# Designing a minibinder against Immunity protein 35

The target is Immunity protein 35 of a polymorphic toxin system from Actinomycetes.

Target sequence: MVSPSNQRCDDLTTLELDDLLNEMRGRHWAFHYFGLRDDPKAIGAVYDWSTCADVVILRDEDDATAFRVPTFPDTDVFAPEMVSWQYHAAAIWTLRAVLTLPRPGAPGAPIGLLAPAEKCTVPQDWRRPMTVHP

Starting binder: MRRRLTPEDEALIRRIRRQLGEYFDLLDRAPRSGDPAVSNEALIQAVHTFFAYKRERRLLRRAAQ

Each variant's structure and change in binding are computer predictions, not measurements.

## The nonpolar face of helix 2

The first variant makes the mutation F51K in helix 2 of the binder, and predicted affinity falls sharply. Phe51 lies against the target's Leu17, Leu58, Asp60, Glu61 and Ala91, whereas the lysine variant cannot be placed reliably at all. A charge is probably costly to bury in this partly nonpolar site. The starting design remains the template, the best design so far, on which the next variant is built.

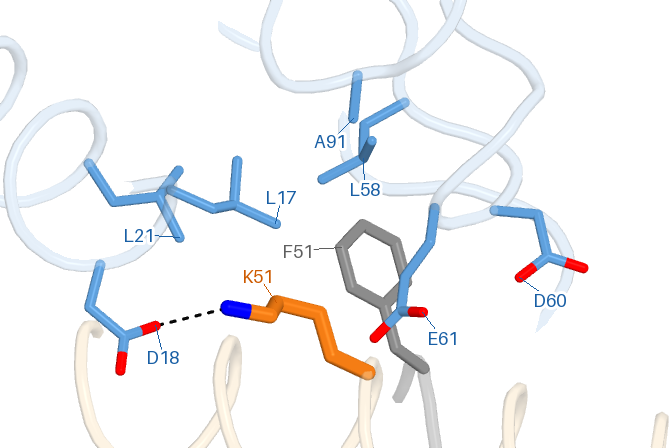
F51K, with the old side chain in gray, the new one in orange, and target residues including Leu17, Leu58 and Ala91 in blue. Throughout, dashed lines are the polar contacts of just the one model drawn; the text counts only contacts that most of the models share.

One position earlier, F50I is predicted to be harmful. Phe50 spans the target's Pro40, Lys41, Ala42, Ile43 and Arg59. Isoleucine keeps Pro40 and Ile43, loses the others and meets target Tyr33 as the binder shifts. A smaller, branched side chain seems unable to cover the same surface as the ring.

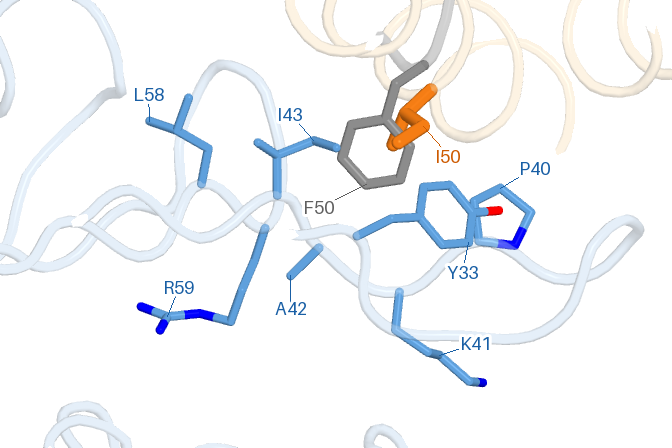
F50I beside target Tyr33, Pro40 to Ile43, and Arg59.

With V47Y, also in helix 2, computed binding goes down. Val47 touches target Leu21, and tyrosine extends to target Ile43 and Leu58 as well. However, the binder's Phe51 loses its own contact with Leu58, which suggests that the added ring competes with its neighbor for space.

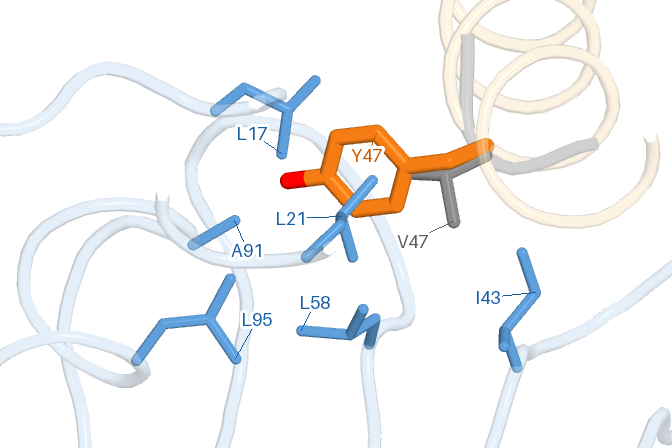
V47Y among target Leu21, Ile43 and Leu58.

## The flanks of the central patch

The next variant combines P31R in helix 1 with L43K in helix 2, and predicted affinity increases. Position 31 makes no lasting target contact before or after. Leu43 rests on target Arg25 and Phe31, while lysine leaves Phe31 and brings its positive charge near that of Arg25. Helix 1 gains contacts with target Tyr33, Asp38 and Pro40 but loses others, including a salt bridge to Arg37. This variant cannot separate the two mutations, and both enter the template.

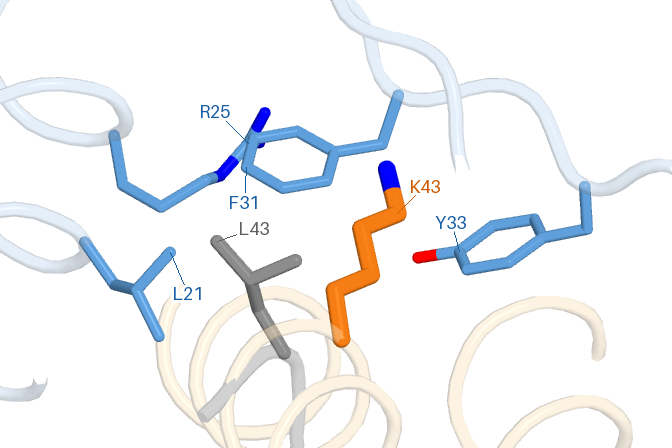
L43K near target Arg25, Phe31 and Tyr33.

Toward the end of helix 2, K54Q and R58V together are predicted to be harmless. Lys54 lies against target Asp60, whereas glutamine hydrogen-bonds to the backbone of target Arg59. Valine gives up the salt bridge between Arg58 and Asp60. Gain and loss may offset each other, and neither mutation is kept.

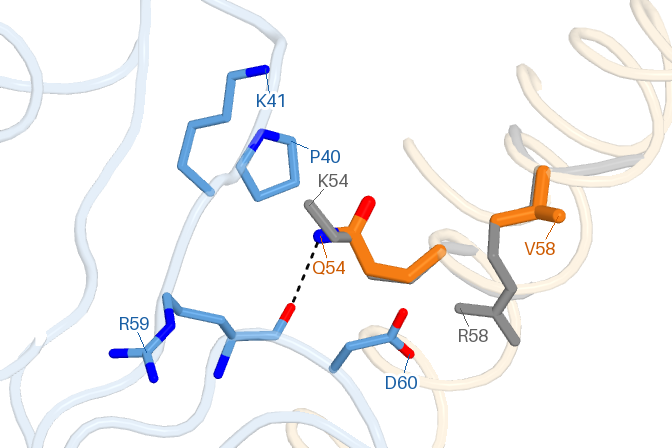
K54Q and R58V with target Lys41, Arg59 and Asp60.

## Aromatic contacts on both helices

Y23T, in helix 1, scores below the template. Tyr23 leans on target Pro40, while threonine finds no stable partner. Aromatic rings often stack well against proline, and threonine is probably too short to fill that role.

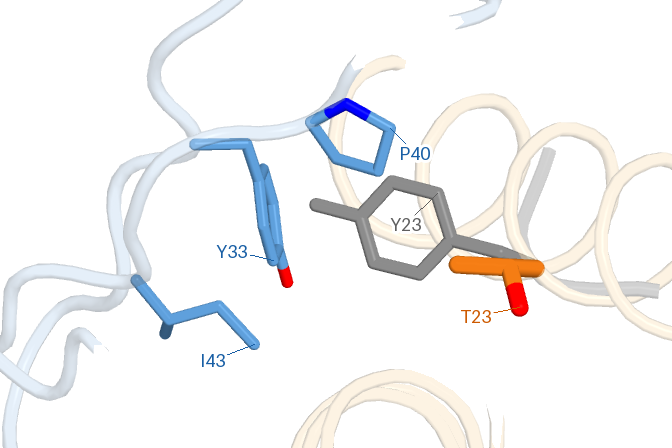
Y23T near target Tyr33, Pro40 and Ile43.

F51Y adds a hydroxyl to a helix 2 ring, and predicted affinity decreases. Tyrosine keeps the contacts with target Leu17, Asp60 and Glu61 but loses Leu58 and Ala91. Together with the lysine variant, this suggests that the nonpolar part of the site accepts polar groups poorly.

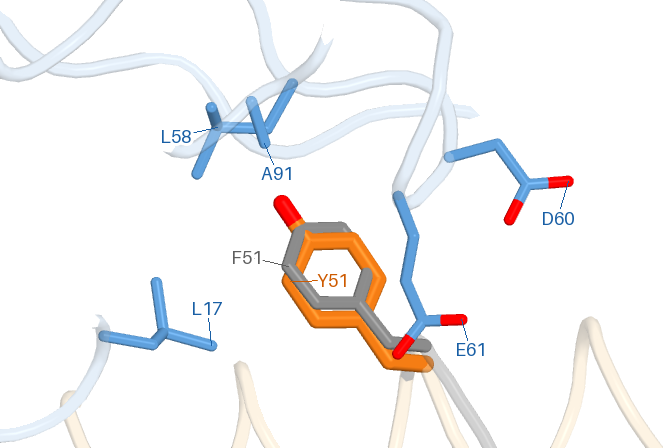
F51Y among target Leu17, Leu58, Asp60, Glu61 and Ala91.

## The target's Asp18 to Arg25 helix and Arg37 loop

Early in helix 2, N40P leaves computed binding about where it was. Asn40 touches target Arg25 and hydrogen-bonds to it, while proline only grazes it. Helix 1 also trades some contacts for others. The hydrogen bond appears dispensable in this template, but with nothing gained, Asn40 stays.

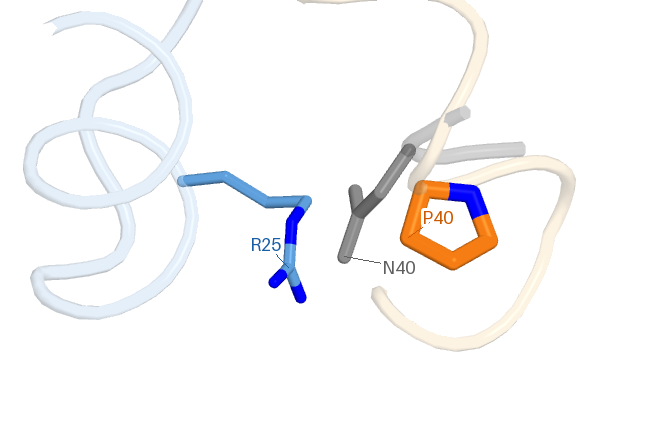
N40P beside target Arg25.

The helix 1 mutation L20H scores far below the template. Leu20 sits against target Asp38 and Pro40. Histidine keeps Pro40 but turns from Asp38 to Arg37, hydrogen-bonding to its backbone, and the binder's Tyr53 loses a hydrogen bond to target Asp39. The polar ring probably fits this surface less well than leucine, despite its new bond.

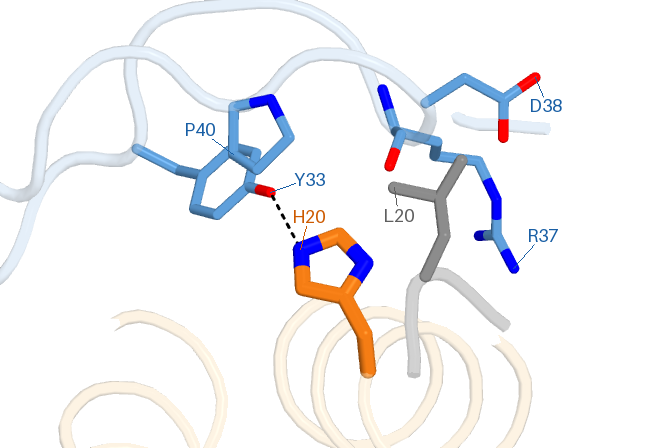
L20H with target Arg37, Asp38 and Pro40.

Back in helix 2, N40S makes little difference to predicted affinity. Serine still touches target Arg25 but lacks the hydrogen bond of asparagine. As with proline, this template seems not to depend on that bond, and it is left unchanged.

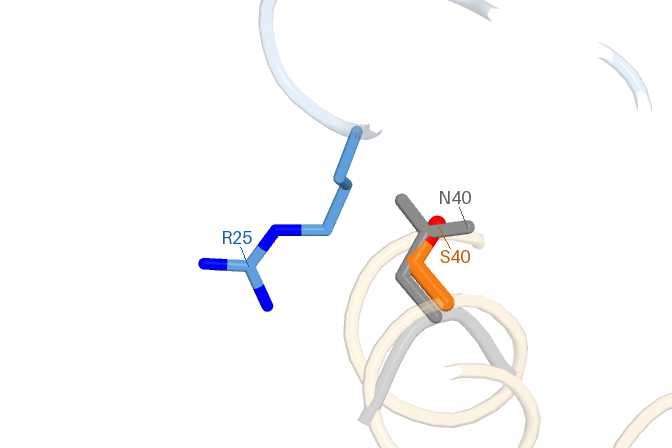
N40S beside target Arg25.

One turn along the helix, I44R is predicted to be helpful. Ile44 contacts target Leu21 and Asn22. Arginine stays against Leu21 and forms a salt bridge with target Asp18, although the binder's His48 no longer rests on that aspartate. Arginine plausibly suits this mixed surface because its hydrocarbon stem can cover the leucine while its charged tip reaches the acid. Arg44 joins the template.

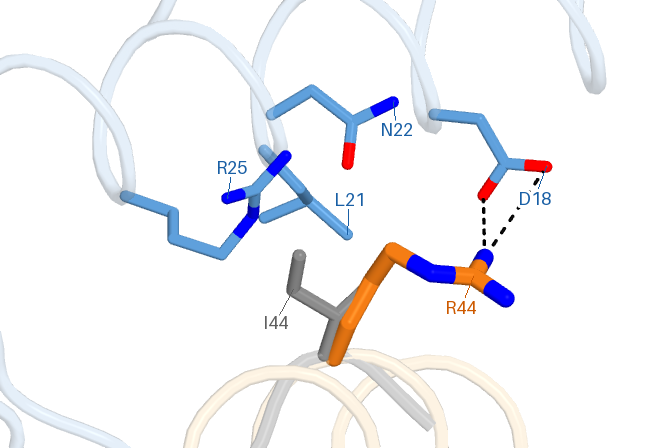
I44R facing target Asp18, Leu21 and Asn22.

The pair F24L in helix 1 and R55K in helix 2 scores below this new template. Phe24 touches target Arg37 and Pro40, but leucine reaches only Arg37. Lysine loses the salt bridge that Arg55 makes with target Glu61. Both replacements have less reach, and either or both could account for the decline.

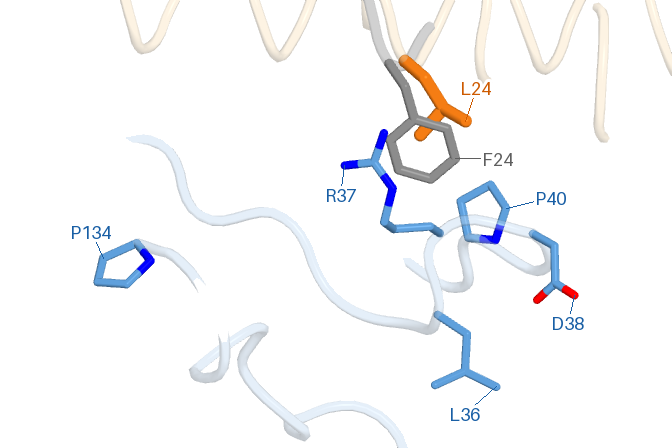
F24L near target Arg37, Asp38 and Pro40.

## The surface around target Arg25

K43L restores the original helix 2 residue, and computed binding goes up. Lys43 only brushes target Phe31 and Tyr33, whereas leucine settles against both and against Arg25. The binder's Ser39 and Asn40 also gain hydrogen bonds to Arg25. An uncharged, nonpolar side chain likely suits these rings and the nearby positive charge better, and Leu43 is carried forward. This hints that P31R drove the earlier paired gain, although that mutation is never tested alone and Arg44 has arrived since.

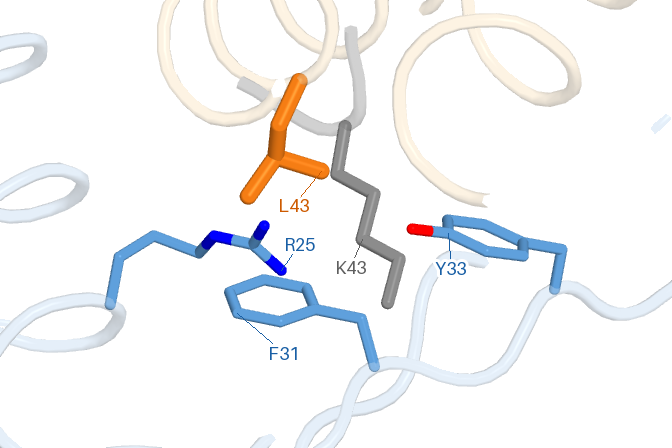
K43L with target Arg25, Phe31 and Tyr33.

When N40P is made on this template, predicted affinity falls steeply. Proline touches target Arg25 but loses the hydrogen bond, and this time the binder moves. Its Leu20 leaves target Asp38, and its Tyr23 leaves target Pro40 and Ile43. Several of these losses also occurred when N40P was harmless, so they explain the difference only in part. The closer fit around Arg25 may now leave less room for a rigid proline: tolerance in one template need not carry over to another.

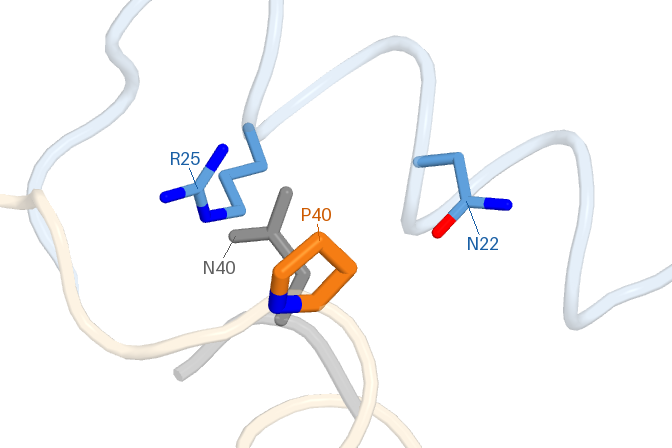
N40P near target Asn22 and Arg25.

## Helix 1 and positions outside the contact surface

A52R, in helix 2, is predicted to be very harmful. Neither alanine nor arginine makes a persistent target contact. In helix 1, Tyr23 loses target Ile43 and Phe24 loses target Pro40. An indirect effect on how the helices sit is possible, but the contacts do not establish a cause.

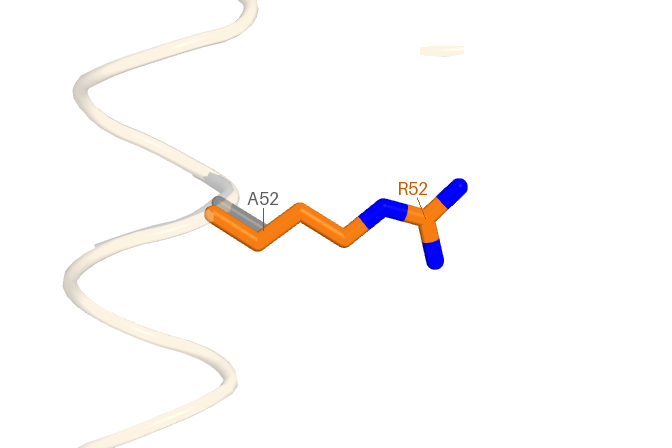
A52R, with no target residue close enough to be drawn.

With L20A in helix 1, predicted affinity decreases. Alanine still touches target Asp38 and Pro40, and the binder's Asp25 even gains a salt bridge to target Arg37. A methyl group presumably buries less surface than leucine. Alongside L20H, this suggests that both size and nonpolar character matter here.

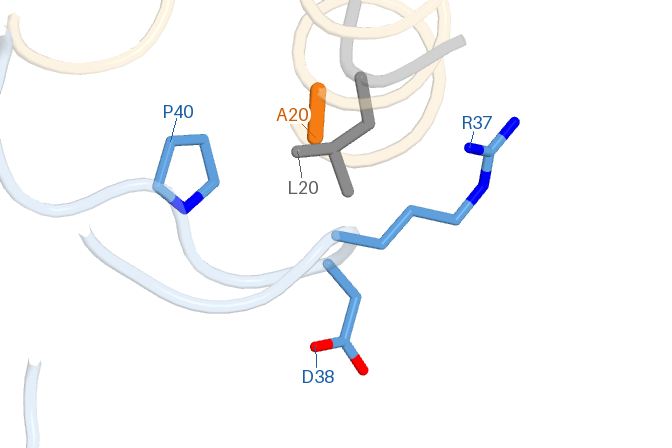
L20A beside target Arg37, Asp38 and Pro40.

A variant carrying G21N and L27I, both in helix 1, scores far below the template. Gly21 has no regular partner, whereas asparagine touches target Arg37 and hydrogen-bonds to its backbone. Isoleucine loses the contact of Leu27 with target Tyr33. The binder also shifts, drawing Tyr23 away from target Pro40 and Ile43. Added bulk at position 21, altered branching at 27, or both may be responsible.

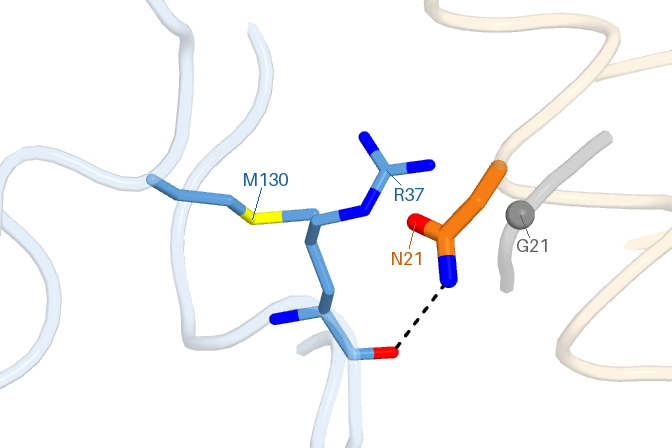
G21N near target Arg37 and Met130, with the old binder laid onto the new pose.

For A37L, early in helix 2, computed binding goes down markedly. Neither side chain engages the target consistently, and no other contact changes, so the contacts leave this result unexplained.

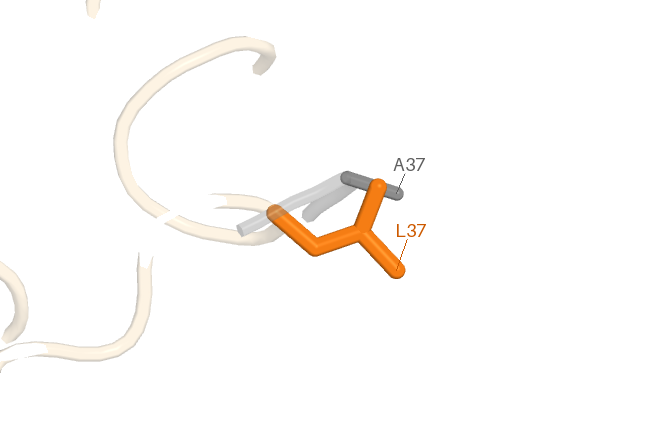
A37L, with no target residue within drawing distance.

## What the target wants from a binder

The best design is the template produced by K43L. It differs from the start only by P31R and I44R, scores far above it, and has a confidently predicted interface.

Final binder: MRRRLTPEDEALIRRIRRQLGEYFDLLDRARRSGDPAVSNEALRQAVHTFFAYKRERRLLRRAAQ

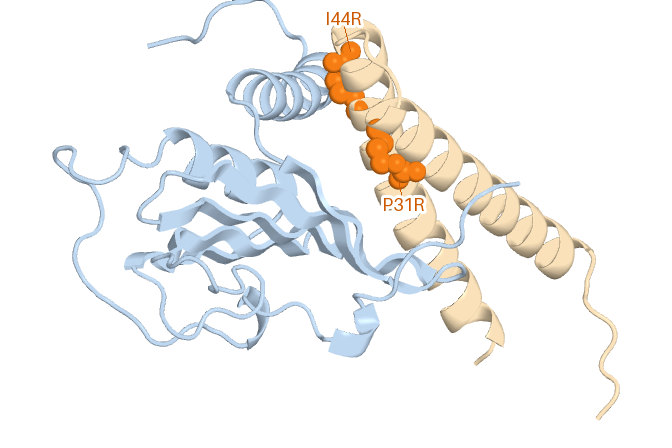
The final complex, with the target in pale blue, the binder in pale orange, and the side chains changed by P31R and I44R as orange spheres.

The predictions favor a nonpolar center on the binder's helix 2. Phe50 covers target Pro40 to Ile43, Phe51 meets target Leu17, Leu58 and Ala91, and a compact Val47 sits on target Leu21. Leucine is preferred at binder position 43, against target Arg25, Phe31 and Tyr33. On helix 1, they favor sizable nonpolar or aromatic side chains around target Pro40, notably Leu20 and Tyr23. The case for Phe24 and Leu27 rests on paired mutations only.

Around this center, the predictions favor complementary polar groups, most clearly arginine at position 44 near target Asp18. With Leu43 and Arg44 present, they favor keeping Asn40 beside target Arg25. The salt bridge from binder Arg55 to target Glu61 may also help, while binder Lys54 and Arg58 tolerate joint replacement. Binder Arg31 is retained, though its role is uncertain.

The predictions disfavor polar groups at binder positions 20 and 51, smaller side chains at 20, 23 and 50, a large ring at 47 and, in the final template, proline at 40. They also favor alanine over the larger residues tried at 37 and 52, even though neither position makes a lasting contact with the target.